The target was the 50S ribosomal protein L25 of Buchnera aphidicola. Its binding site ran from a helical stretch, across a strand and into a loop, mixing aromatic and aliphatic side chains with lysines and accessible backbone.

The target sequence: MFVIHAEKRLQCGTNYSKRLRRVKNRIPIIVYGFKKSHICLSLDHDTIFNIYKKPKFHSNTITLVVSNEKYLVFLKSIQMHSFKLKILHIDFLYKP

The binder was a nanobody, which began as: EVQLVESGGGLVQAGGSLRLSCVASGITISGRLMAWYRQPPGNERDWVATILSGSTDYADSVKGRFTVSRDNAKNTLYLQMNSLEPEDTATYYCWDFKARIWGQGTLVTVSS

In silico complex, binder last:
């Protein structure tokens, strides 16, 4: 079981996402699906870079903790830089 | 249908070398995020190395001894293993992060 701490993003746009990566070393993420409203969050890059190597991260339920709320999700996709080992964006799906 | 098939494992003495191969079908491996993992007897699978285009990363325990590479023309991922130690004994698997599939594995046994 994975518990990952995330923060809400004030802005979901492309320009904010680029600054988030460069200035704060955080990865923009989005959670969507199953008739629920999407949410825009961020994760610490180094934290997730250590976790994505674990096989169970790709198959198991993930708990995203945002302040006092918990979201049960599955990994949908990871977007990597075209030639650097750097995570650019992560999509999660809500668990039904 | 995507398949990964590992080969090249065997019995080798400590200090020796082996090259593992992972032949892919159903995907073109060029530019994909891929990795080698290993599962020591009675243990969980551990990460060994990752490759994306020309960038690579290695577990501390194998840095300087192992090299991951690929031959796009043969659609094959390689793991060159040098200066092998008994602690490297494991079944080795290749993994594609997008397809999320494992191969069947190839056993490496390093004797002292």
């Amino acid at each position: 079981m994975f518990v990952i701490h995330a923060e809400k993003r004030l802005q979901c746009g492309t320009n904010y996402s680029k600054r988030l990566r460069r200035v704060k070393n955080r990865i923009p993420i989005i959670v969507y699906g199953f008739k629920k409203s999407h949410i825009c969050l961020s994760l610490d890059h180094d934290t997730i870079f250590n976790i994505y190597k674990k096989p169970k991260f790709h198959s198991n339920t993930i708990t995203l903790v945002v302040s006092n709320e918990k979201y049960l999700v599955f990994l949908k996709s990871i977007q990597m830089h075209s030639f650097k080992l750097k995570i650019l964006h992560i999509d999660f799906l809500y668990k039904p | 249908e995507v398949q990964l098939v590992e080969s090249g494992g065997g019995l080798v003495q400590a200090g020796g070398s082996l090259r593992l191969s992972c032949v892919a079908s159903g995907i073109t491996i060029s530019g994909r995020l891929m990795a080698w993992y290993r599962q020591p007897p009675g243990n969980e699978r551990d990460w060994v190395a990752t490759i994306l285009s020309g960038s690579t990363d290695y577990a501390d325990s194998v840095k300087g001894r192992f090299t991951v590479s690929r031959d796009n023309a043969k659609n094959t991922l390689y793991l060159q293993m040098n200066s092998l130690e008994p602690e490297d004994t494991a079944t080795y698997y290749c993994w594609d992060f997008k397809a999320r599939i494992w191969g069947q594995g190839t056993l490496v046994t390093v004797s002292s």

Every structure and effect on binding here came from computation, not experiment. Numbering runs sequentially along each chain rather than by an antibody scheme.

At the outset, the nanobody's CDR2 lay along the target's Met80 to Leu85 segment, while its CDR3 reached the target's Tyr52, His58, Leu75 and Lys76. Framework residues covered the target's Lys53 and Pro55. Each variant was built on, and compared with, the best design so far, which we will call the incumbent.

## Variant 1: positions 52 and 55

If p.Leu52Tyr and p.Ser55Asp were applied together to CDR2, binding was predicted to go up. The leucine had touched the target's Met80 and Leu85. Tyrosine kept both, added His81, Phe83 and Lys84, and hydrogen-bonded to the His81 backbone. At binder position 55, the backbone bond moved from the target's Phe83 to Leu85.

The binder's Thr50 also gained contact with that leucine, while its Ser53 lost a bond to the target's Ser82. Neither replacement could yet claim the credit, and both were carried forward.

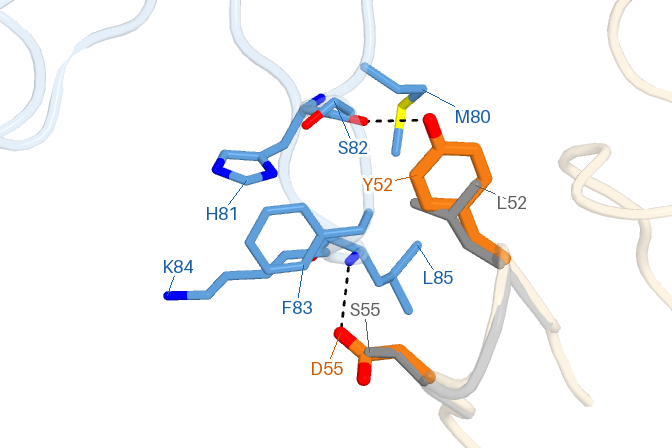
Replacements p.Leu52Tyr and p.Ser55Asp beside target residues Met80 to Leu85, with old side chains gray, new ones orange and the target's residues blue. In every panel, a dashed line is a polar contact in that particular model; a bond that most other predictions lack is treated as absent in the text.

## Variant 2: positions 55 and 97

Were the binder to take on p.Asp55Glu and p.Phe97Tyr, the model expected essentially no change in binding. Glutamate retained the hold on the target's Leu85 and also touched Lys84, though without a salt bridge. In CDR3, tyrosine met the target's Tyr52 and His58 just as phenylalanine had. These conservative replacements seemed to preserve what mattered, and the incumbent stayed.

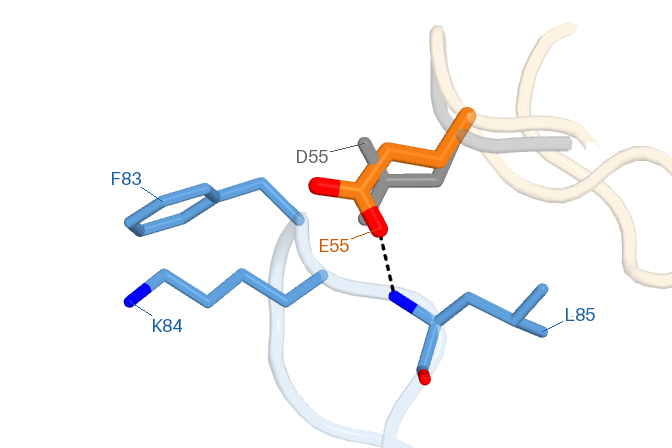
Replacement p.Asp55Glu with the target's Phe83, Lys84 and Leu85.

## Variant 3: position 53

Against the target, the p.Ser53His form was predicted to perform better than the incumbent. Serine at this CDR2 position had only rested against the target's Phe83. Histidine kept that contact and restored a hydrogen bond to the Ser82 backbone. A ring that can both pack and bond plausibly suited this loop, and the replacement was kept.

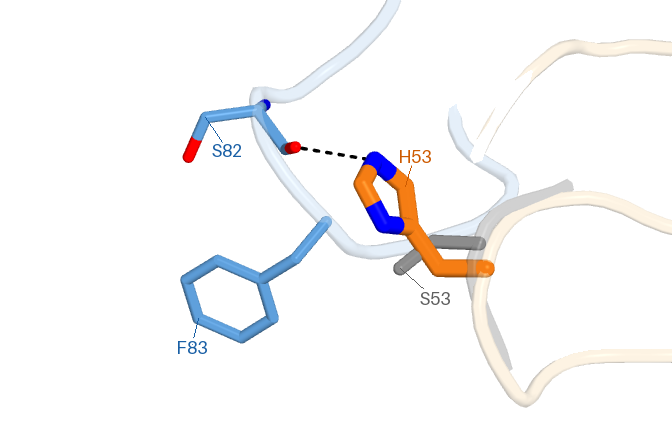
Replacement p.Ser53His with the target's Ser82 and Phe83.

## Variant 4: position 52

As a result of p.Tyr52Met, much of the predicted affinity was lost. Methionine reached only the target's Met80 and Lys84, giving up His81, Phe83, Leu85 and the backbone bond. A flexible, greasy chain apparently could not stand in for a broad ring with a polar tip, so the binder kept its tyrosine.

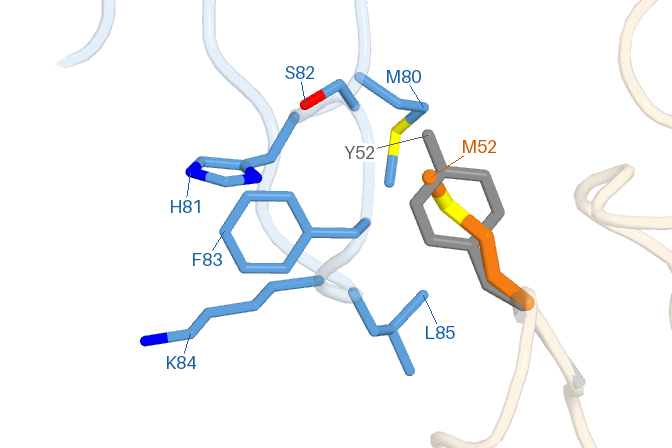
Replacement p.Tyr52Met with the target's Met80 to Leu85.

## Variant 5: position 100

For p.Arg100Thr, the computed verdict was a loss. This CDR3 arginine had lain against the target's Leu75 and hydrogen-bonded to the backbone of Leu75 and Lys76. Threonine made no lasting contact, presumably being too short to reach the strand. Arginine remained.

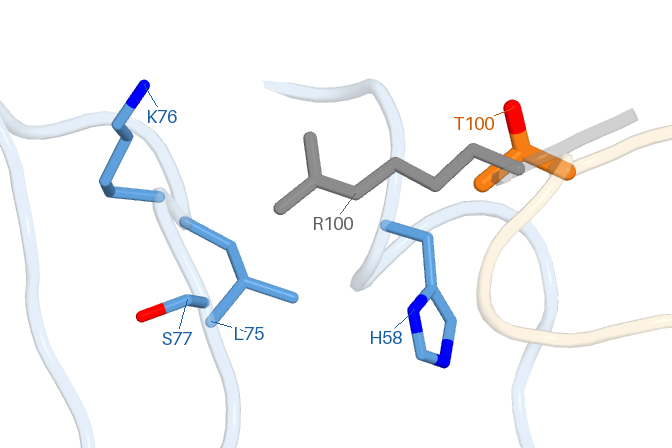
Replacement p.Arg100Thr with the target's His58, Leu75, Lys76 and Ser77.

## Variant 6: position 55

If p.Asp55Trp was introduced, modelled binding went down. Tryptophan leaned on the target's Lys84 and Leu85, but its backbone bond went to Phe83 instead of Leu85, and the binder's Thr50 lost touch with that leucine. In this setting, the bulky ring may have unsettled the local fit. The incumbent was unchanged.

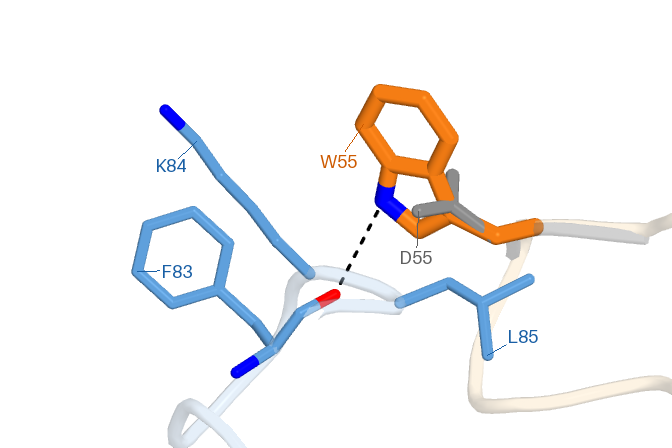
Replacement p.Asp55Trp with the target's Phe83, Lys84 and Leu85.

## Variant 7: positions 52 and 99

Were the binder to adopt p.Tyr52Leu and p.Ala99Asn, a large loss of binding was predicted. Leucine fell back to the target's Met80 and Leu85, with no hydrogen bond, although the binder's Asp55 picked up the target's Lys84. Neither residue at CDR3 position 99 held any stable contact. That made the missing tyrosine the likelier cause, but the pairing could not prove it. Both replacements were dropped.

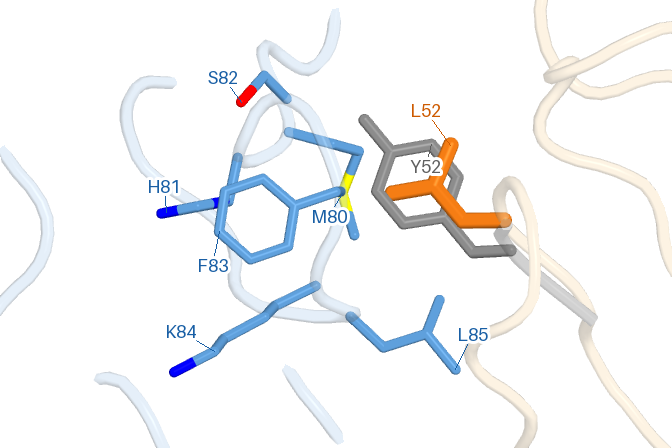
Replacement p.Tyr52Leu with the target's Met80 to Leu85.

## Variant 8: position 52

The p.Tyr52Asp form fared far worse than the incumbent in the prediction. The model could not settle on a reliable binding arrangement, so there were no new contacts to read. A short, charged side chain was probably a poor match for the target's Met80, Phe83 and Leu85, which tyrosine had covered. The variant was set aside.

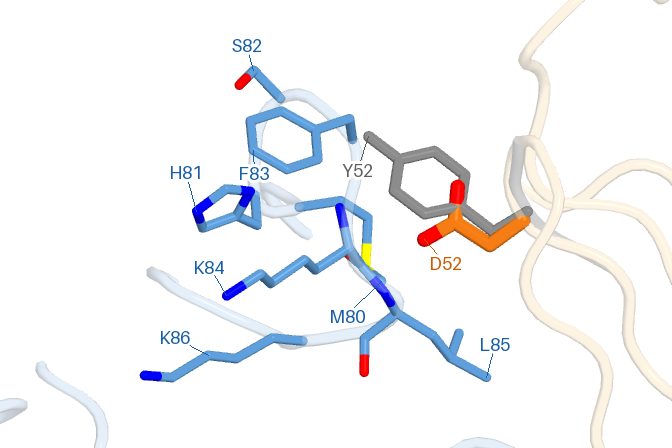
Replacement p.Tyr52Asp, laid onto the earlier design's pose, with the target's Met80 to Lys86.

## Variant 9: position 95

With p.Trp95Leu, predicted affinity fell steeply. The CDR3 tryptophan had rested on the target's His58, and the smaller leucine failed to maintain any contact. A salt bridge between the binder's Glu44 and the target's Lys56 also vanished, suggesting that the large ring helped seat more than itself. Tryptophan stayed.

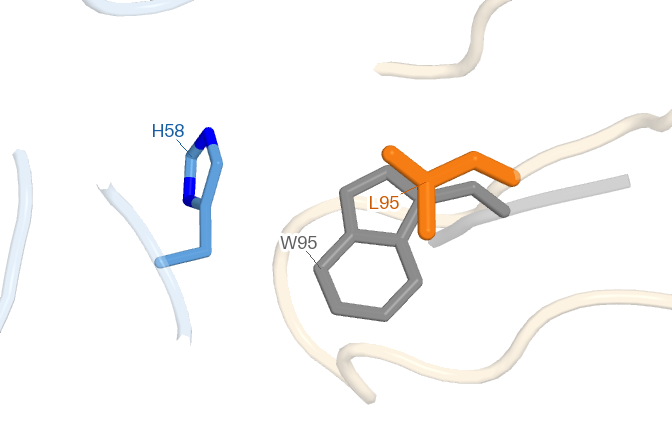
Replacement p.Trp95Leu with the target's His58.

## Variant 10: position 33

For p.Leu33Phe, the computed verdict was a gain. In CDR1, leucine had touched only the target's Met80. Phenylalanine reached the target's Tyr52 and Leu85 as well, so the wider ring seemed to bridge hydrophobic surfaces on helix, strand and loop. It joined the binder's Tyr52, His53 and Asp55 in the new incumbent.

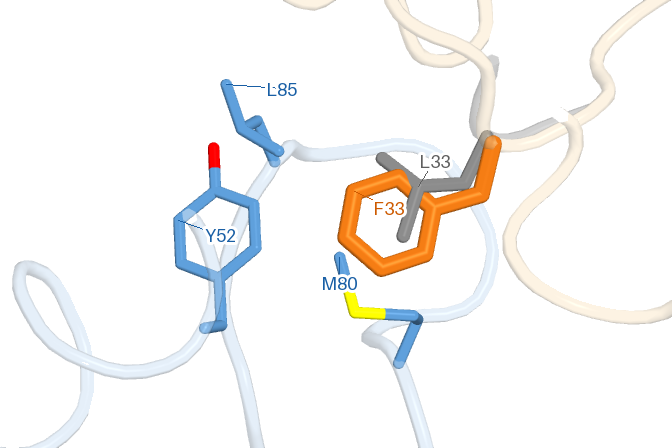
Replacement p.Leu33Phe with the target's Tyr52, Met80 and Leu85.

## Variant 11: position 52

If p.Tyr52Leu was applied alone, binding was expected to go down. Leucine touched the target's Met80, Lys84 and Leu85, but lost Phe83 and both the packing and the bond at His81. This comparison isolated the binder's tyrosine as preferable to the original leucine, and it was retained.

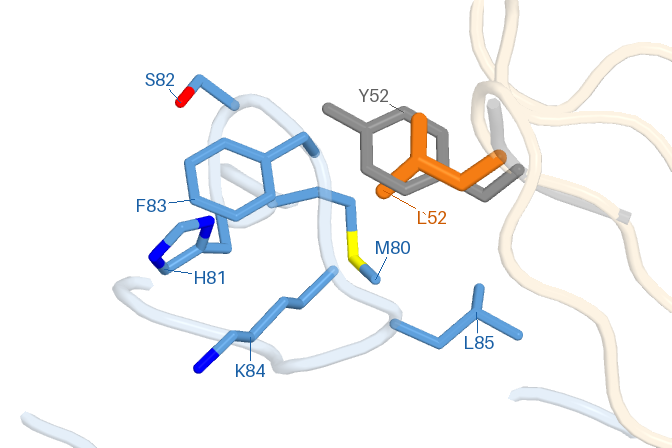
Replacement p.Tyr52Leu with the target's Met80 to Leu85.

## Variant 12: positions 53 and 55

Were p.His53Val and p.Asp55Trp combined, predicted binding would be about unchanged. Valine touched the target's Ser82 and Phe83 without histidine's hydrogen bond. Tryptophan spread over the target's Met80, Phe83, Lys84 and Leu85, bonding to the backbone of His81 and Lys84 rather than Leu85.

The neighbours adjusted too. The binder's Tyr52 reached the target's Ser82, to which binder Gly54 made a backbone-to-backbone bond, and binder Asp57 met the target's Leu85. However, the binder's Phe33 and Thr50 both left that leucine, and Thr50 lost a hydrogen bond to the target's Tyr52. Gains and losses apparently cancelled, and the incumbent stood.

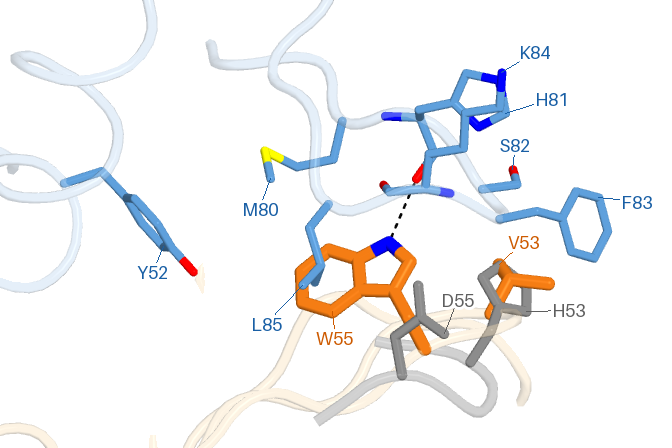
Replacements p.His53Val and p.Asp55Trp with the target's Tyr52 and Met80 to Leu85.

## Variant 13: positions 50 and 52

The form carrying p.Thr50Val and p.Tyr52Glu was modelled as far worse than the incumbent, and yielded no trustworthy complex. Valine lacked the hydroxyl for threonine's bond to the target's Tyr52, while glutamate put a charge where a ring had covered the target's loop. Either could have contributed, and neither was kept.

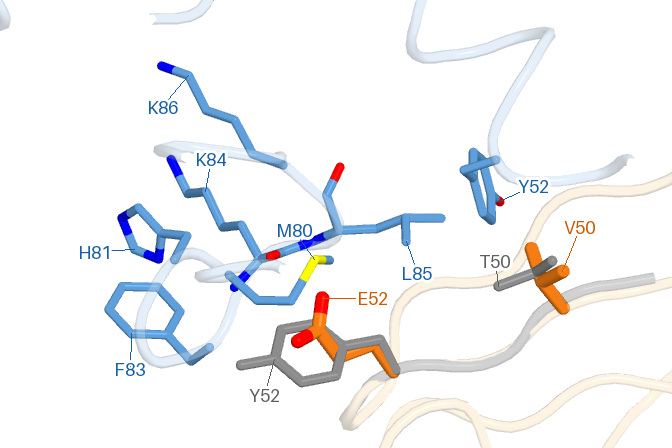
Replacements p.Thr50Val and p.Tyr52Glu, laid onto the earlier design's pose, with target residues including Tyr52, Met80, His81 and Leu85.

## Variant 14: position 33

As a result of p.Phe33Ile, computed affinity dropped sharply. Isoleucine still touched the target's Met80 and Leu85 but missed its Tyr52, as the original leucine had. Hydrophobicity alone thus seemed insufficient without the reach of an aromatic ring. Phenylalanine kept its place.

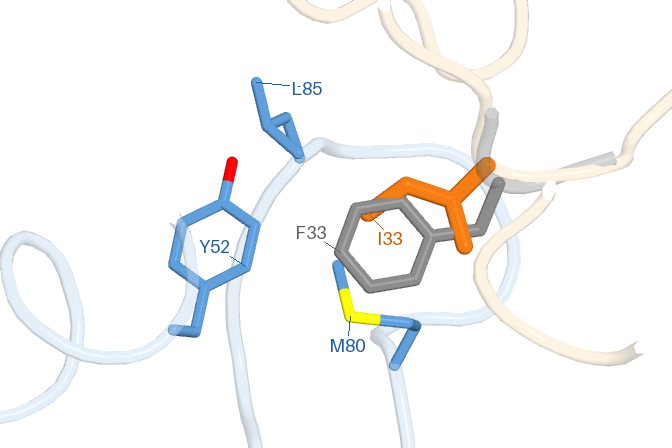
Replacement p.Phe33Ile with the target's Tyr52, Met80 and Leu85.

## Variant 15: position 100

For p.Arg100Gln, the predicted verdict was a heavy loss, and the binder's placement became uncertain. Glutamine can donate hydrogen bonds, but it is shorter than arginine and uncharged. Taken with the threonine result, this suggested that the backbone of the target's Leu75 and Lys76 called for arginine's reach and guanidinium group. The incumbent held.

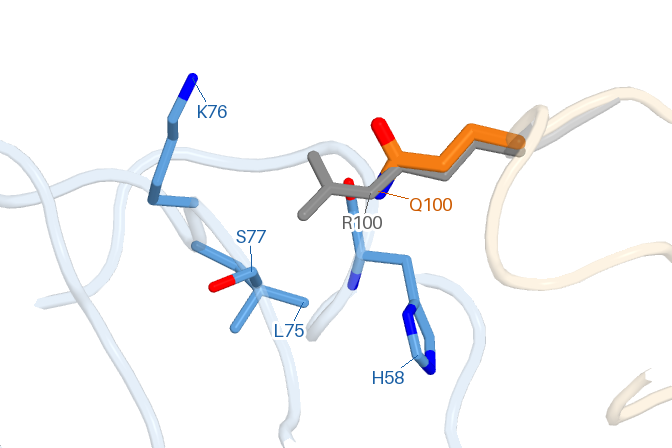
Replacement p.Arg100Gln, laid onto the earlier design's pose, with the target's His58, Leu75, Lys76 and Ser77.

## Variant 16: position 97

If p.Phe97Leu was made in CDR3, modelled binding went down a long way. Leucine left the target's Tyr52 and His58 for Met80, and the binder's Thr50 lost its bond to that same tyrosine. Since tyrosine at position 97 had earlier preserved the original contacts, the aromatic ring looked like the important feature. The replacement was discarded.

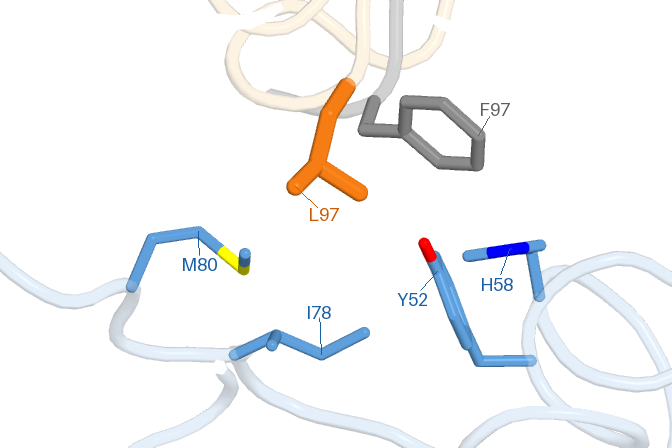
Replacement p.Phe97Leu with the target's Tyr52, His58, Ile78 and Met80.

## Variant 17: position 52

Were the binder, now carrying Phe33, to take on p.Tyr52Asp, the expected result was again a large loss. No dependable pose emerged. The added CDR1 ring evidently could not make up for tyrosine's coverage of the target's loop, and the incumbent remained.

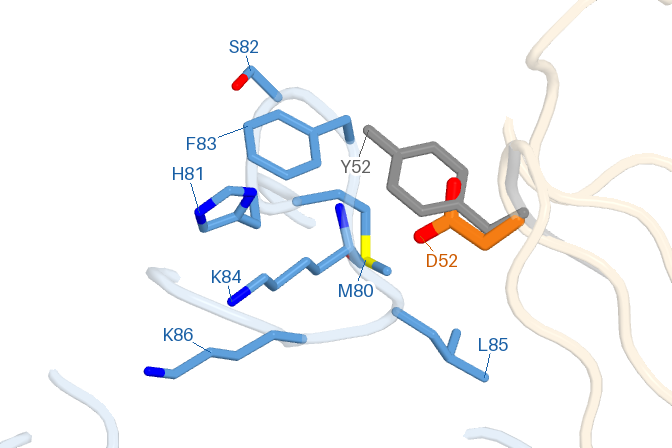
Replacement p.Tyr52Asp, laid onto the earlier design's pose, with the target's Met80 to Lys86.

## Variant 18: position 52

Against the target, the p.Tyr52Met form was predicted to trail the incumbent. This time methionine touched the target's Met80 and Leu85, and again made no bond to His81. The penalty was milder than before, perhaps because the binder's Phe33 now covered part of the same patch, though the contacts did not settle that. Tyrosine stayed.

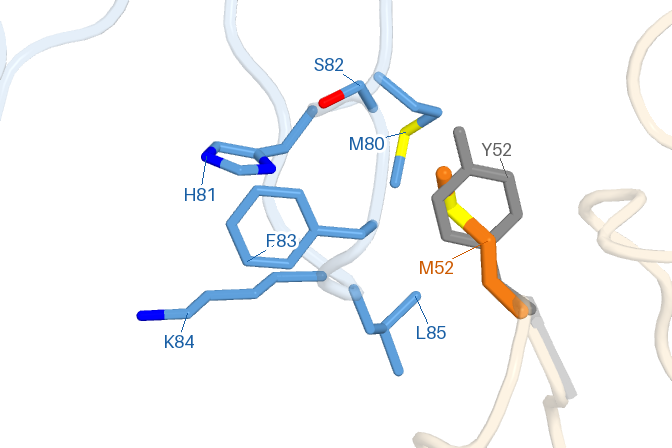
Replacement p.Tyr52Met with the target's Met80 to Leu85.

## Variant 19: position 52

With p.Tyr52Ser, a great deal of predicted affinity was lost. Serine merely grazed the target's Met80, His81 and Leu85. New contacts from the binder's Phe33 to the target's Ile78, and from its His53 to the target's Ser82, did not compensate. A hydroxyl seemed of little use without a ring to carry it across the surface, and serine was rejected.

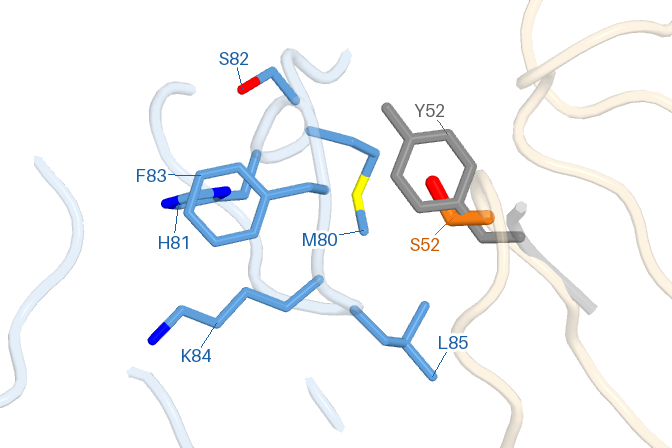
Replacement p.Tyr52Ser with the target's Met80 to Leu85.

The best design overall was therefore variant 10, carrying p.Leu33Phe, p.Leu52Tyr, p.Ser53His and p.Ser55Asp. It was predicted to bind far better than the starting nanobody, with a confidently modelled interface.

Its sequence: EVQLVESGGGLVQAGGSLRLSCVASGITISGRFMAWYRQPPGNERDWVATIYHGDTDYADSVKGRFTVSRDNAKNTLYLQMNSLEPEDTATYYCWDFKARIWGQGTLVTVSS

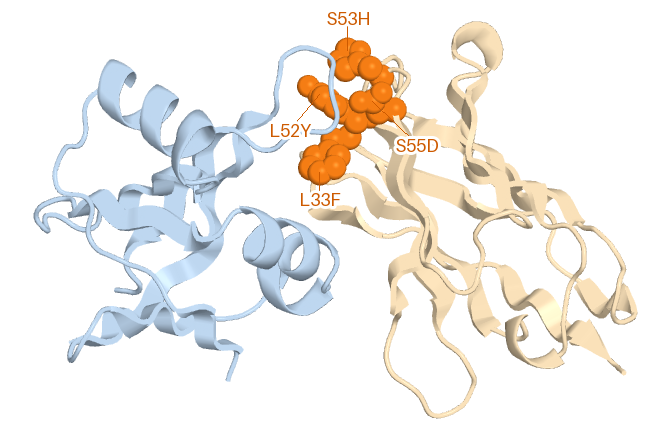
The whole final complex, with the target pale blue, the binder pale orange and the side chains that differ from the start as orange spheres.

So what did this target want? The predictions favored aromatic side chains over its hydrophobic patches. Tyrosine at binder position 52 covered the target's Met80 to Leu85 segment and bonded to its backbone. Phenylalanine at 33 linked that patch to the target's Tyr52, while the binder's Trp95 and Phe97 covered the target's His58.

They also favored polar groups that reached the target's backbone: arginine at binder position 100, histidine at 53 and, less strictly, aspartate at 55. The binder's Tyr37, Trp47 and Trp102 around the target's Lys53 and Pro55, and its Asp57 salt bridge to that lysine, were present at start and finish but never tested.

The things to avoid, by these predictions, were aliphatic substitutes for the rings at 33, 52, 95 and 97, small or acidic residues at 52, and shorter side chains at 100. Bulk alone was no recipe either, since tryptophan at 55 never improved on the incumbent. The model favored rings where they bridged target surfaces while leaving their neighbours' contacts intact.